The starting design is a nanobody of 113 residues, modelled against a topoisomerase C-terminal repeat-containing protein from Trichlorobacter lovleyi.

Target sequence: MSLKCPCCKEGQIEVREKNFFCENYVPEGGTEECNFILWRSDLEKFGRAKLTEEEAIKLIRGEQIELKGLKSKAGNKFDCRGELAEMVGLDEKKRWQVKFVFETERRVLGE

Starting nanobody: EVQLVESGGGVVQPGGSLRLSCVASRIDVRDYYIAWYRQTPGNQRDWLATIGRGGKTKYADSVKGRFTVSRDNAKNTVYLQMNSLRPEDTALYYCRDIDEDYWGQGTLVTVSS

Structure prediction before any mutation:
């Protein structure tokens, strides 16, 4: 099953030991070039193991994954869902990363 | 460790041609994505072209039709053929291994009359 790039929609995804990147990936190529790379270590600063190939495939397909036992900078544990998103960093560069999704709706009991 | 060595730079007249070489070690260029970039003083390095797995190539719009990236698998070498050179092509030219994010040291191309 081929896995298409979420950025350019055309390229196949290369699976490497440390990351997943689009065959059309151009690092520092400007705004019109594909910038898709996803590091397996994206969540390590939150105390989470590297992304598995299965998790990355779900993310690249636009699915959410469950993230349990994450650690904040203060050391508090939390759970959430993750989704792949292109995010703008402080250096104004766009990067693809796992974005946290927190439940904001109350569960409707008995409905 | 991956090493990339560029060569083939020099001084040419406008309208001239040069072929740059990027010799790789400790990787097989057939399996890797190797790109060419260039840098002028005071500026960021600009992407020019990539050759990847299966020999697929991609070019920046600024060099399409004038530059051709290719490889010789037996020599483990990636080439950049540069035709119809212009003074604005004067720069340090680098090859880059995109997979492992290694750079060569660069080779200087000067286009002047």
């Amino acid at each position: 099953m081929s896995l298409k790039c979420p950025c350019c929609k055309e390229g196949q995804i290369e699976v490497r030991e440390k990351n997943f990147f689009c065959e059309n990936y151009v690092p520092e190529g400007g705004t019109e070039e594909c910038n898709f790379i996803l590091w397996r270590s994206d969540l390590e600063k939150f105390g989470r193991a590297k992304l598995t190939e299965e998790e990355a495939i779900k993310l690249i397909r636009g699915e959410q994954i469950e993230l349990k036992g994450l650690k904040s900078k203060a050391g508090n544990k939390f759970d959430c869902r993750g989704e792949l998103a292109e995010m703008v960093g402080l250096d104004e560069k766009k990067r693809w990363q796992v974005k946290f999704v927190f439940e904001t709706e109350r569960r409707v009991l008995g409905e | 460790e991956v090493q990339l060595v560029e060569s083939g730079g020099g001084v040419v007249q406008p309208g001239g041609s040069l072929r740059l070489s990027c010799v790789a070690s400790r990787i097989d260029v057939r399996d890797y994505y190797i790109a060419w970039y260039r840098q002028t003083p005071g500026n960021q390095r600009d992407w020019l072209a990539t050759i990847g797995r299966g020999g697929k190539t991609k070019y920046a719009d600024s060099v399409k039709g004038r530059f051709t990236v290719s490889r010789d698998n037996a020599k483990n070498t990636v080439y950049l053929q540069m035709n119809s050179l212009r003074p604005e092509d004067t720069a340090l030219y680098y090859c880059r291994d995109i997979d492992e994010d290694y750079w060569g040291q660069g080779t200087l191309v000067t286009v002047s009359s």

Residues are numbered sequentially along each chain, not by an antibody scheme. The nanobody sits across target strands bearing Glu14 and Phe21 and the neighbouring, largely acidic loops. Its Tyr33 and Ile98 rest against the target, while its Arg53, Lys56, Lys58 and Arg96 pair with target glutamates and its Asp99 with target Arg16. Framework residues Tyr37 and Trp47 also make contact.

All structures and binding outcomes here are computed, and none has been measured. Each trial mutates the current lead, meaning the best nanobody so far, and is judged against it.

## Trial 1

Say we engineer Asp31→Gln, Tyr33→Ser and Asp99→Glu into the binder: gain, loss or no real change? A large predicted loss. In the starting design, Tyr33 hydrogen-bonds to target Glu14 and lies against Phe21 and Glu23, while both aspartates engage target Arg16. The variant cannot be placed reliably, so its contacts are unknown. Losing the aromatic ring is a plausible cause, though not an isolated one.

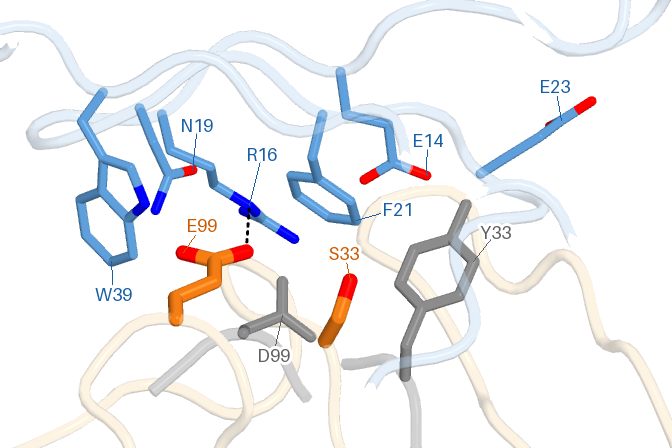
Asp99→Glu and Tyr33→Ser near target Glu14, Arg16, Phe21 and Glu23, with old side chains gray, new ones orange and target residues blue. Here and below, any dashes link polar atoms that lie close in one sampled model; only those that persist from model to model count as bonds in the text.

## Trial 2

Before Arg96→Lys and Ile98→Met go on the order sheet, do they hurt binding? Yes, predicted binding suffers. Arg96 forms a salt bridge with target Glu28, and Ile98 nestles against target Tyr25 and Pro27. Charge and hydrophobicity survive, so shape may matter, but no dependable model shows how.

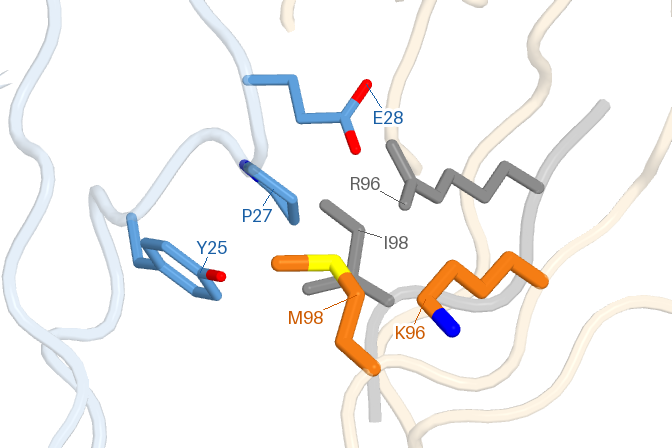
Ile98→Met and Arg96→Lys beside target Tyr25, Pro27 and Glu28.

## Trial 3

Are Tyr33→Asn and Lys58→Ser enhancing, neutral or detrimental? Strongly detrimental, by prediction, with the binding geometry left uncertain. Asparagine can hydrogen-bond but probably cannot cover target Phe21 as tyrosine does. Serine also gives up Lys58's salt bridge to target Glu33.

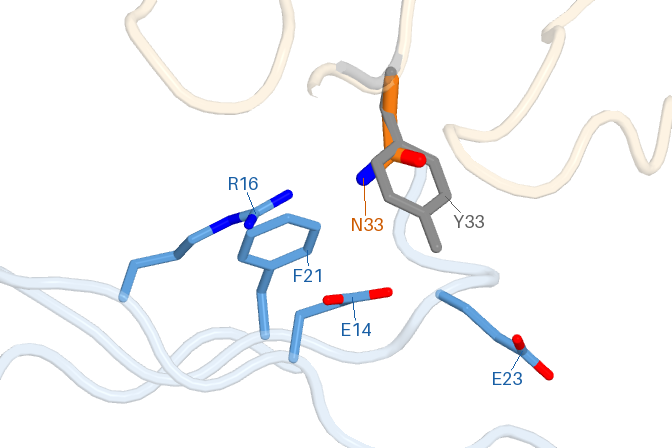
Tyr33→Asn, laid onto the earlier design's pose, near target Glu14, Phe21 and Glu23.

## Trial 4

Do Asp99→Glu and Glu100→Asp compromise binding? No, they are a predicted improvement, and both carry forward. Glu99 keeps the salt bridge to target Arg16 and the contact with Phe21, and adds packing against Arg16 and a backbone hydrogen bond with Asn19. Its extra methylene may give a better reach. Asp100 brushes target Lys18, where Glu100 had no lasting contact, so credit belongs to the pair.

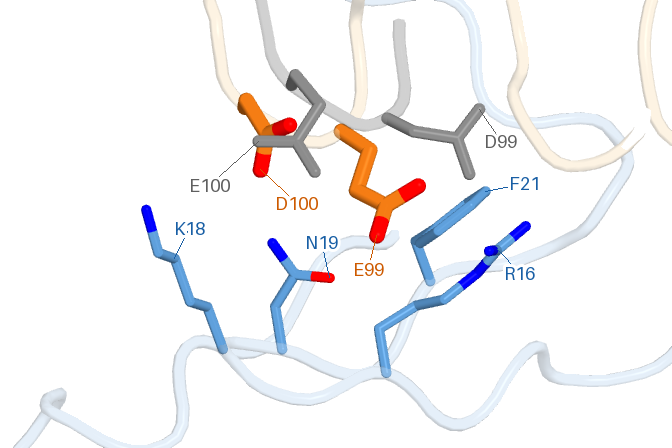
Asp99→Glu and Glu100→Asp with target Arg16, Lys18, Asn19 and Phe21.

## Trial 5

Do Tyr33→Lys and Glu99→Trp reduce binding? Yes, the predicted drop is large, and no trustworthy complex emerges. Lysine might seem suited to target Glu14 and Glu23, but it lacks tyrosine's flat face. Tryptophan, meanwhile, removes the charge that pairs with target Arg16.

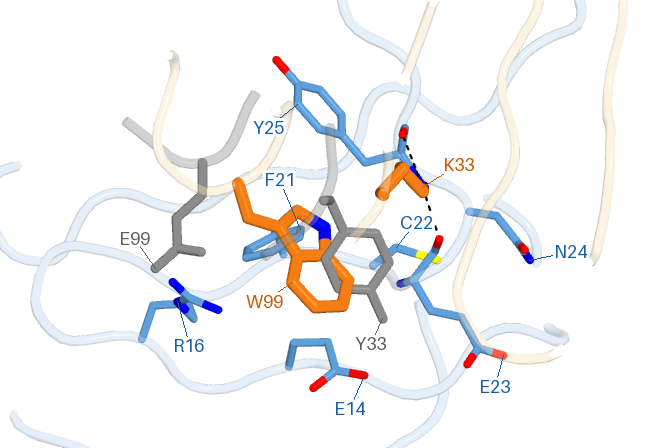
Tyr33→Lys and Glu99→Trp near target Glu14, Arg16, Phe21 and Glu23.

## Trial 6

Does a variant with Arg53→Tyr and Glu99→Val retain less affinity than the current lead? Yes, far less is predicted. Arg53 pairs with target Glu14, and Glu99 with target Arg16. Neutral replacements can form neither salt bridge, which may be why the variant finds no settled position.

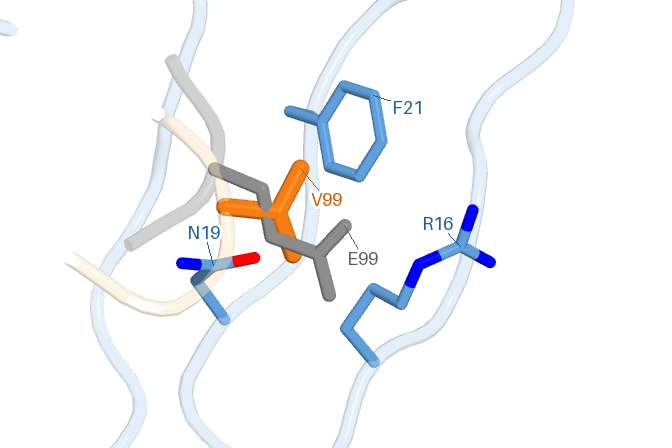
Glu99→Val beside target Arg16, Asn19 and Phe21.

## Trial 7

Suppose we introduce Arg53→Trp and Ile98→Phe: gain, loss or little change? A large computed loss, without a credible pose. Tryptophan cannot replace the charge facing target Glu14, and phenylalanine may be too bulky for isoleucine's place against target Tyr25 and Pro27.

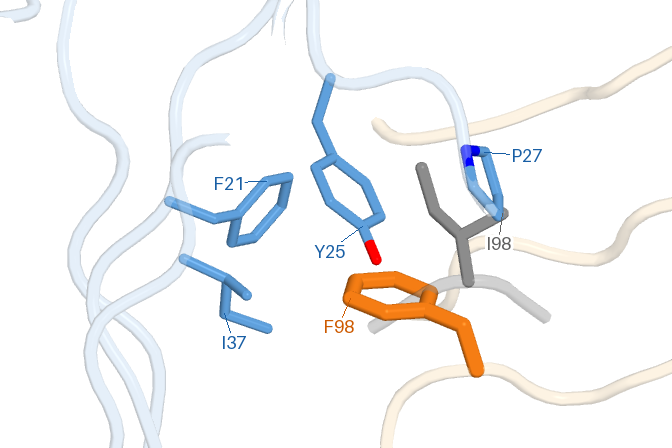
Ile98→Phe among target Phe21, Tyr25, Pro27 and Ile37.

## Trial 8

Before we order Asp31→Glu, Tyr33→Gln and Arg96→Asn, would they hurt binding? Yes, severely, according to the prediction. Asp31 has a backbone hydrogen bond with target Arg16, and Arg96 reaches target Glu28, but the new contacts cannot be read. Tyr33 is again a suspect, since every variant lacking it has fared badly.

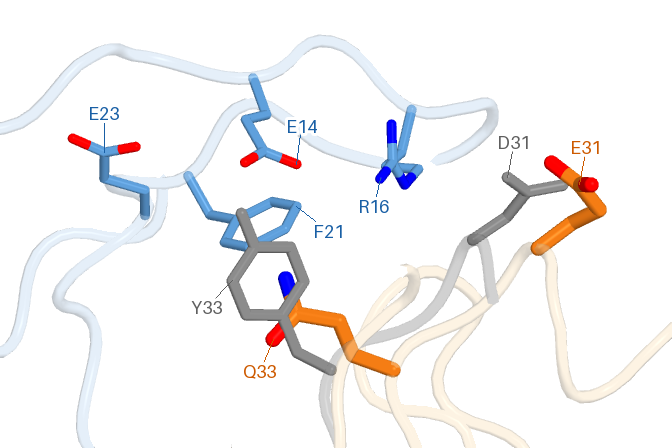
Tyr33→Gln and Asp31→Glu near target Glu14, Arg16, Phe21 and Glu23.

## Trial 9

How would you classify Arg53→Gln with Lys56→Ala: enhancing, neutral or detrimental? Heavily detrimental to predicted affinity. These positions supply the positive partners for target Glu14 and Glu23. Although Arg53 lies near the like-charged target Arg16, any relief from that repulsion seems outweighed, and the variant's placement is unresolved.

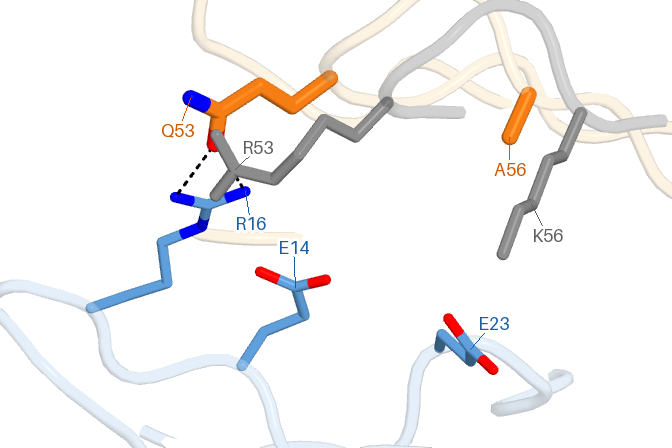
Arg53→Gln and Lys56→Ala facing target Glu14, Arg16 and Glu23.

## Trial 10

Do Tyr32→Gln, Lys56→Ile and Glu99→Ser compromise binding relative to the current lead? Yes, the computed setback is large, with no convincing fit. Tyr32 only grazes target Arg16, so the likelier costs are the salt bridges from Lys56 to target Glu23 and from Glu99 to Arg16.

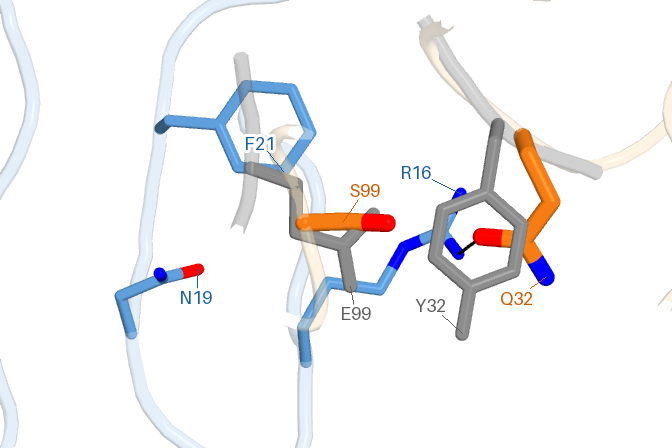
Glu99→Ser and Tyr32→Gln near target Arg16, Asn19 and Phe21.

## Trial 11

Do Arg53→His and Lys56→His reduce binding? Yes, sharply in the prediction, which leaves the docking unclear. Histidine is shorter than either original and mostly uncharged at neutral pH, so it is probably a poor partner for target Glu14 and Glu23.

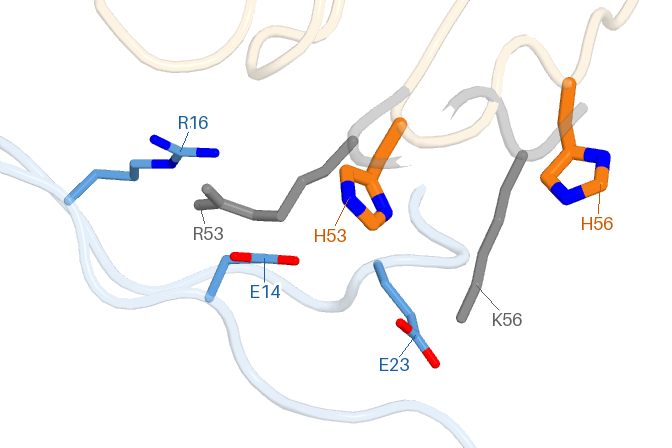
Arg53→His and Lys56→His opposite target Glu14, Arg16 and Glu23.

## Trial 12

Does the variant carrying Tyr33→Lys and Ile98→Val retain less affinity? Yes, it is expected to retain much less. Lysine again removes the ring beside target Phe21, and valine offers less surface to target Tyr25 and Pro27. Weaker packing is a reasonable inference, though there is no reliable structure to confirm it.

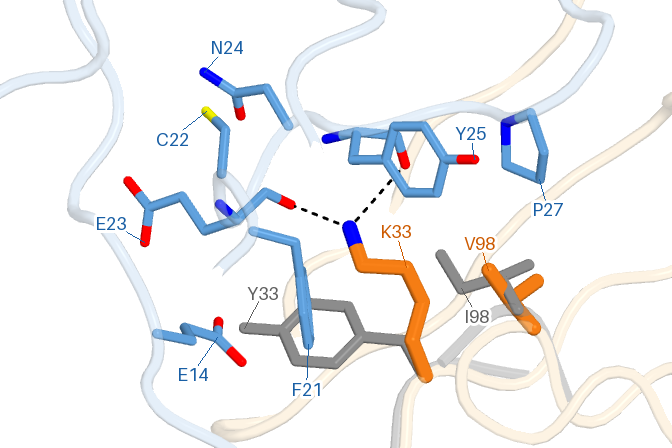
Tyr33→Lys and Ile98→Val near target Glu14, Phe21, Tyr25 and Pro27.

## Trial 13

Say we build in Arg30→Ser, Lys58→Leu and Arg96→Asn: gain, loss or no real change? A predicted gain, and all three join the current lead. Position 30 has no persistent target contact before or after. Leu58 trades lysine's contacts with target Val26 and Glu33 for packing against Asn24. Asn96 loses the bridge to target Glu28 and only skims Pro27.

Elsewhere, binder Arg45 now pairs with target Glu28, Tyr37 settles against target Pro27, and Asp31 gains a salt bridge to target Arg16. This rearrangement may repay the lost bridges, though no single mutation can be credited.

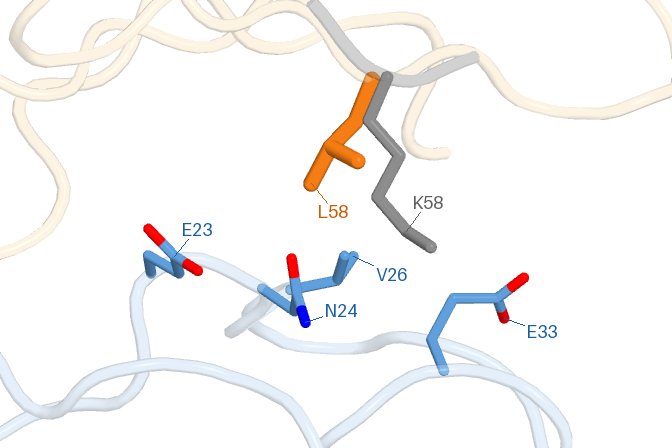
Lys58→Leu beside target Glu23, Asn24, Val26 and Glu33.

## Trial 14

Before Asn96→Pro and Asp100→Asn are ordered, do they hurt binding? Yes, predicted binding suffers greatly, and the pose becomes doubtful. In the current lead, Asp100 forms a salt bridge with target Lys18, which asparagine cannot keep. Asn96 contributes little contact, but proline could distort the backbone at the base of CDR3.

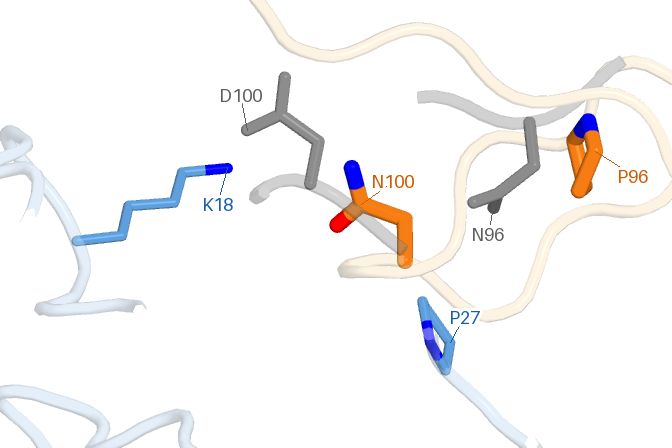
Asp100→Asn and Asn96→Pro, laid onto the earlier design's pose, with target Lys18 and Pro27.

## Trial 15

Are Tyr32→Trp and Lys56→Asn enhancing, neutral or detrimental? Very detrimental in the model, which yields no firm placement. Lys56 lies along target Glu23, and asparagine has neither its reach nor its complementary charge. Tryptophan also adds bulk where Tyr32 just meets target Arg16, so either mutation could contribute.

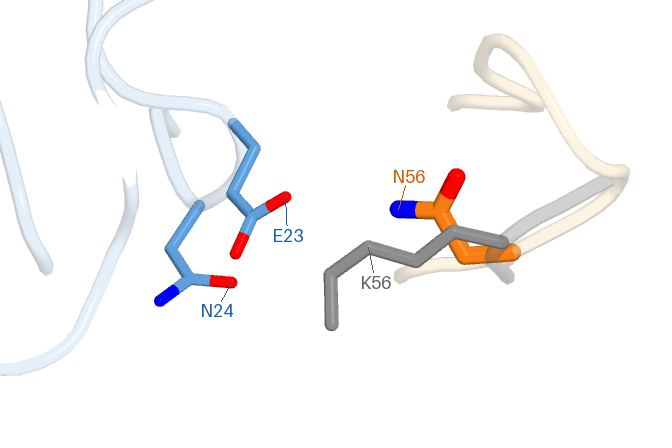
Lys56→Asn next to target Glu23 and Asn24.

## Trial 16

Do Asp31→Asn and Thr57→Ile compromise binding? No, predicted binding improves, and both are kept. Asn31 preserves the backbone hydrogen bond with target Arg16 but loses the salt bridge, and position 57 has no stable target contact in either form. Binder Trp103 newly rests against target Glu28, yet the contacts do not clearly explain the gain.

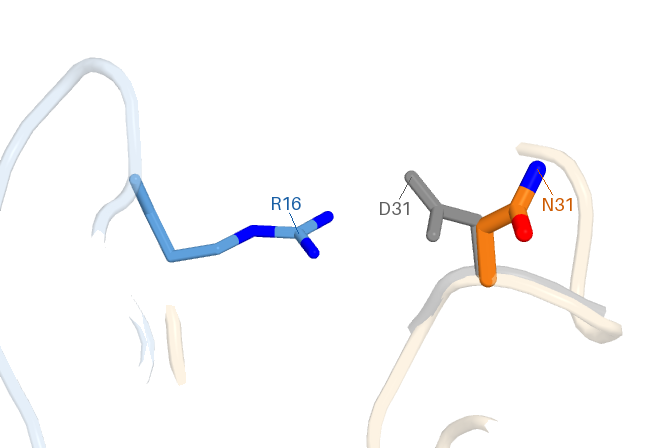
Asp31→Asn beside target Arg16.

## What this target wants

The design from trial 16 is the best overall, with a confidently modelled interface and far better predicted binding than the start. It carries Arg30→Ser, Asp31→Asn, Thr57→Ile, Lys58→Leu, Arg96→Asn, Asp99→Glu and Glu100→Asp.

Final nanobody: EVQLVESGGGVVQPGGSLRLSCVASRIDVSNYYIAWYRQTPGNQRDWLATIGRGGKILYADSVKGRFTVSRDNAKNTVYLQMNSLRPEDTALYYCNDIEDDYWGQGTLVTVSS

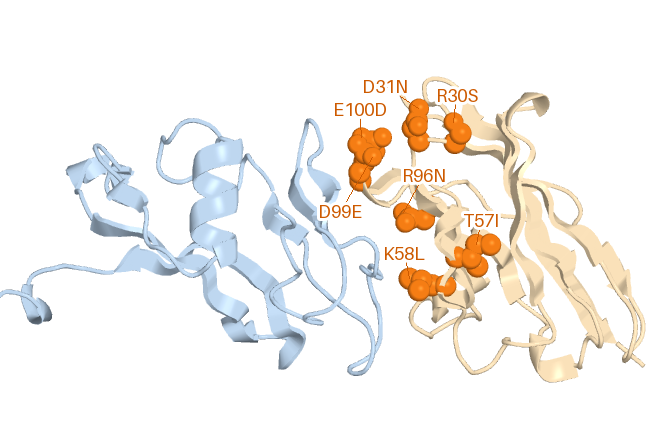
The final complex, with the target pale blue, the binder pale orange and side chains that differ from the start as orange spheres.

The predictions favor a packed centre, with binder Tyr33 against target Glu14, Phe21 and Glu23, and a branched, hydrophobic Ile98 against target Phe21, Tyr25 and Pro27. Around it they favor matched charges: long, positive Arg53 and Lys56 for target Glu14 and Glu23, and acidic Glu99 and Asp100 for target Arg16 and Lys18. The framework contributes too, with Tyr37 at target Pro27, Trp47 at target Val26 and Glu33, and Arg45 and Trp103 at target Glu28.

Not every salt bridge appears necessary, since binder positions 31, 58 and 96 all end up neutral. The predictions argue against replacing Tyr33 or Ile98, neutralizing positions 53, 56, 99 or 100, and placing proline at 96. Because every trial changes several residues together, these preferences are inferences from combinations and remain untested one at a time.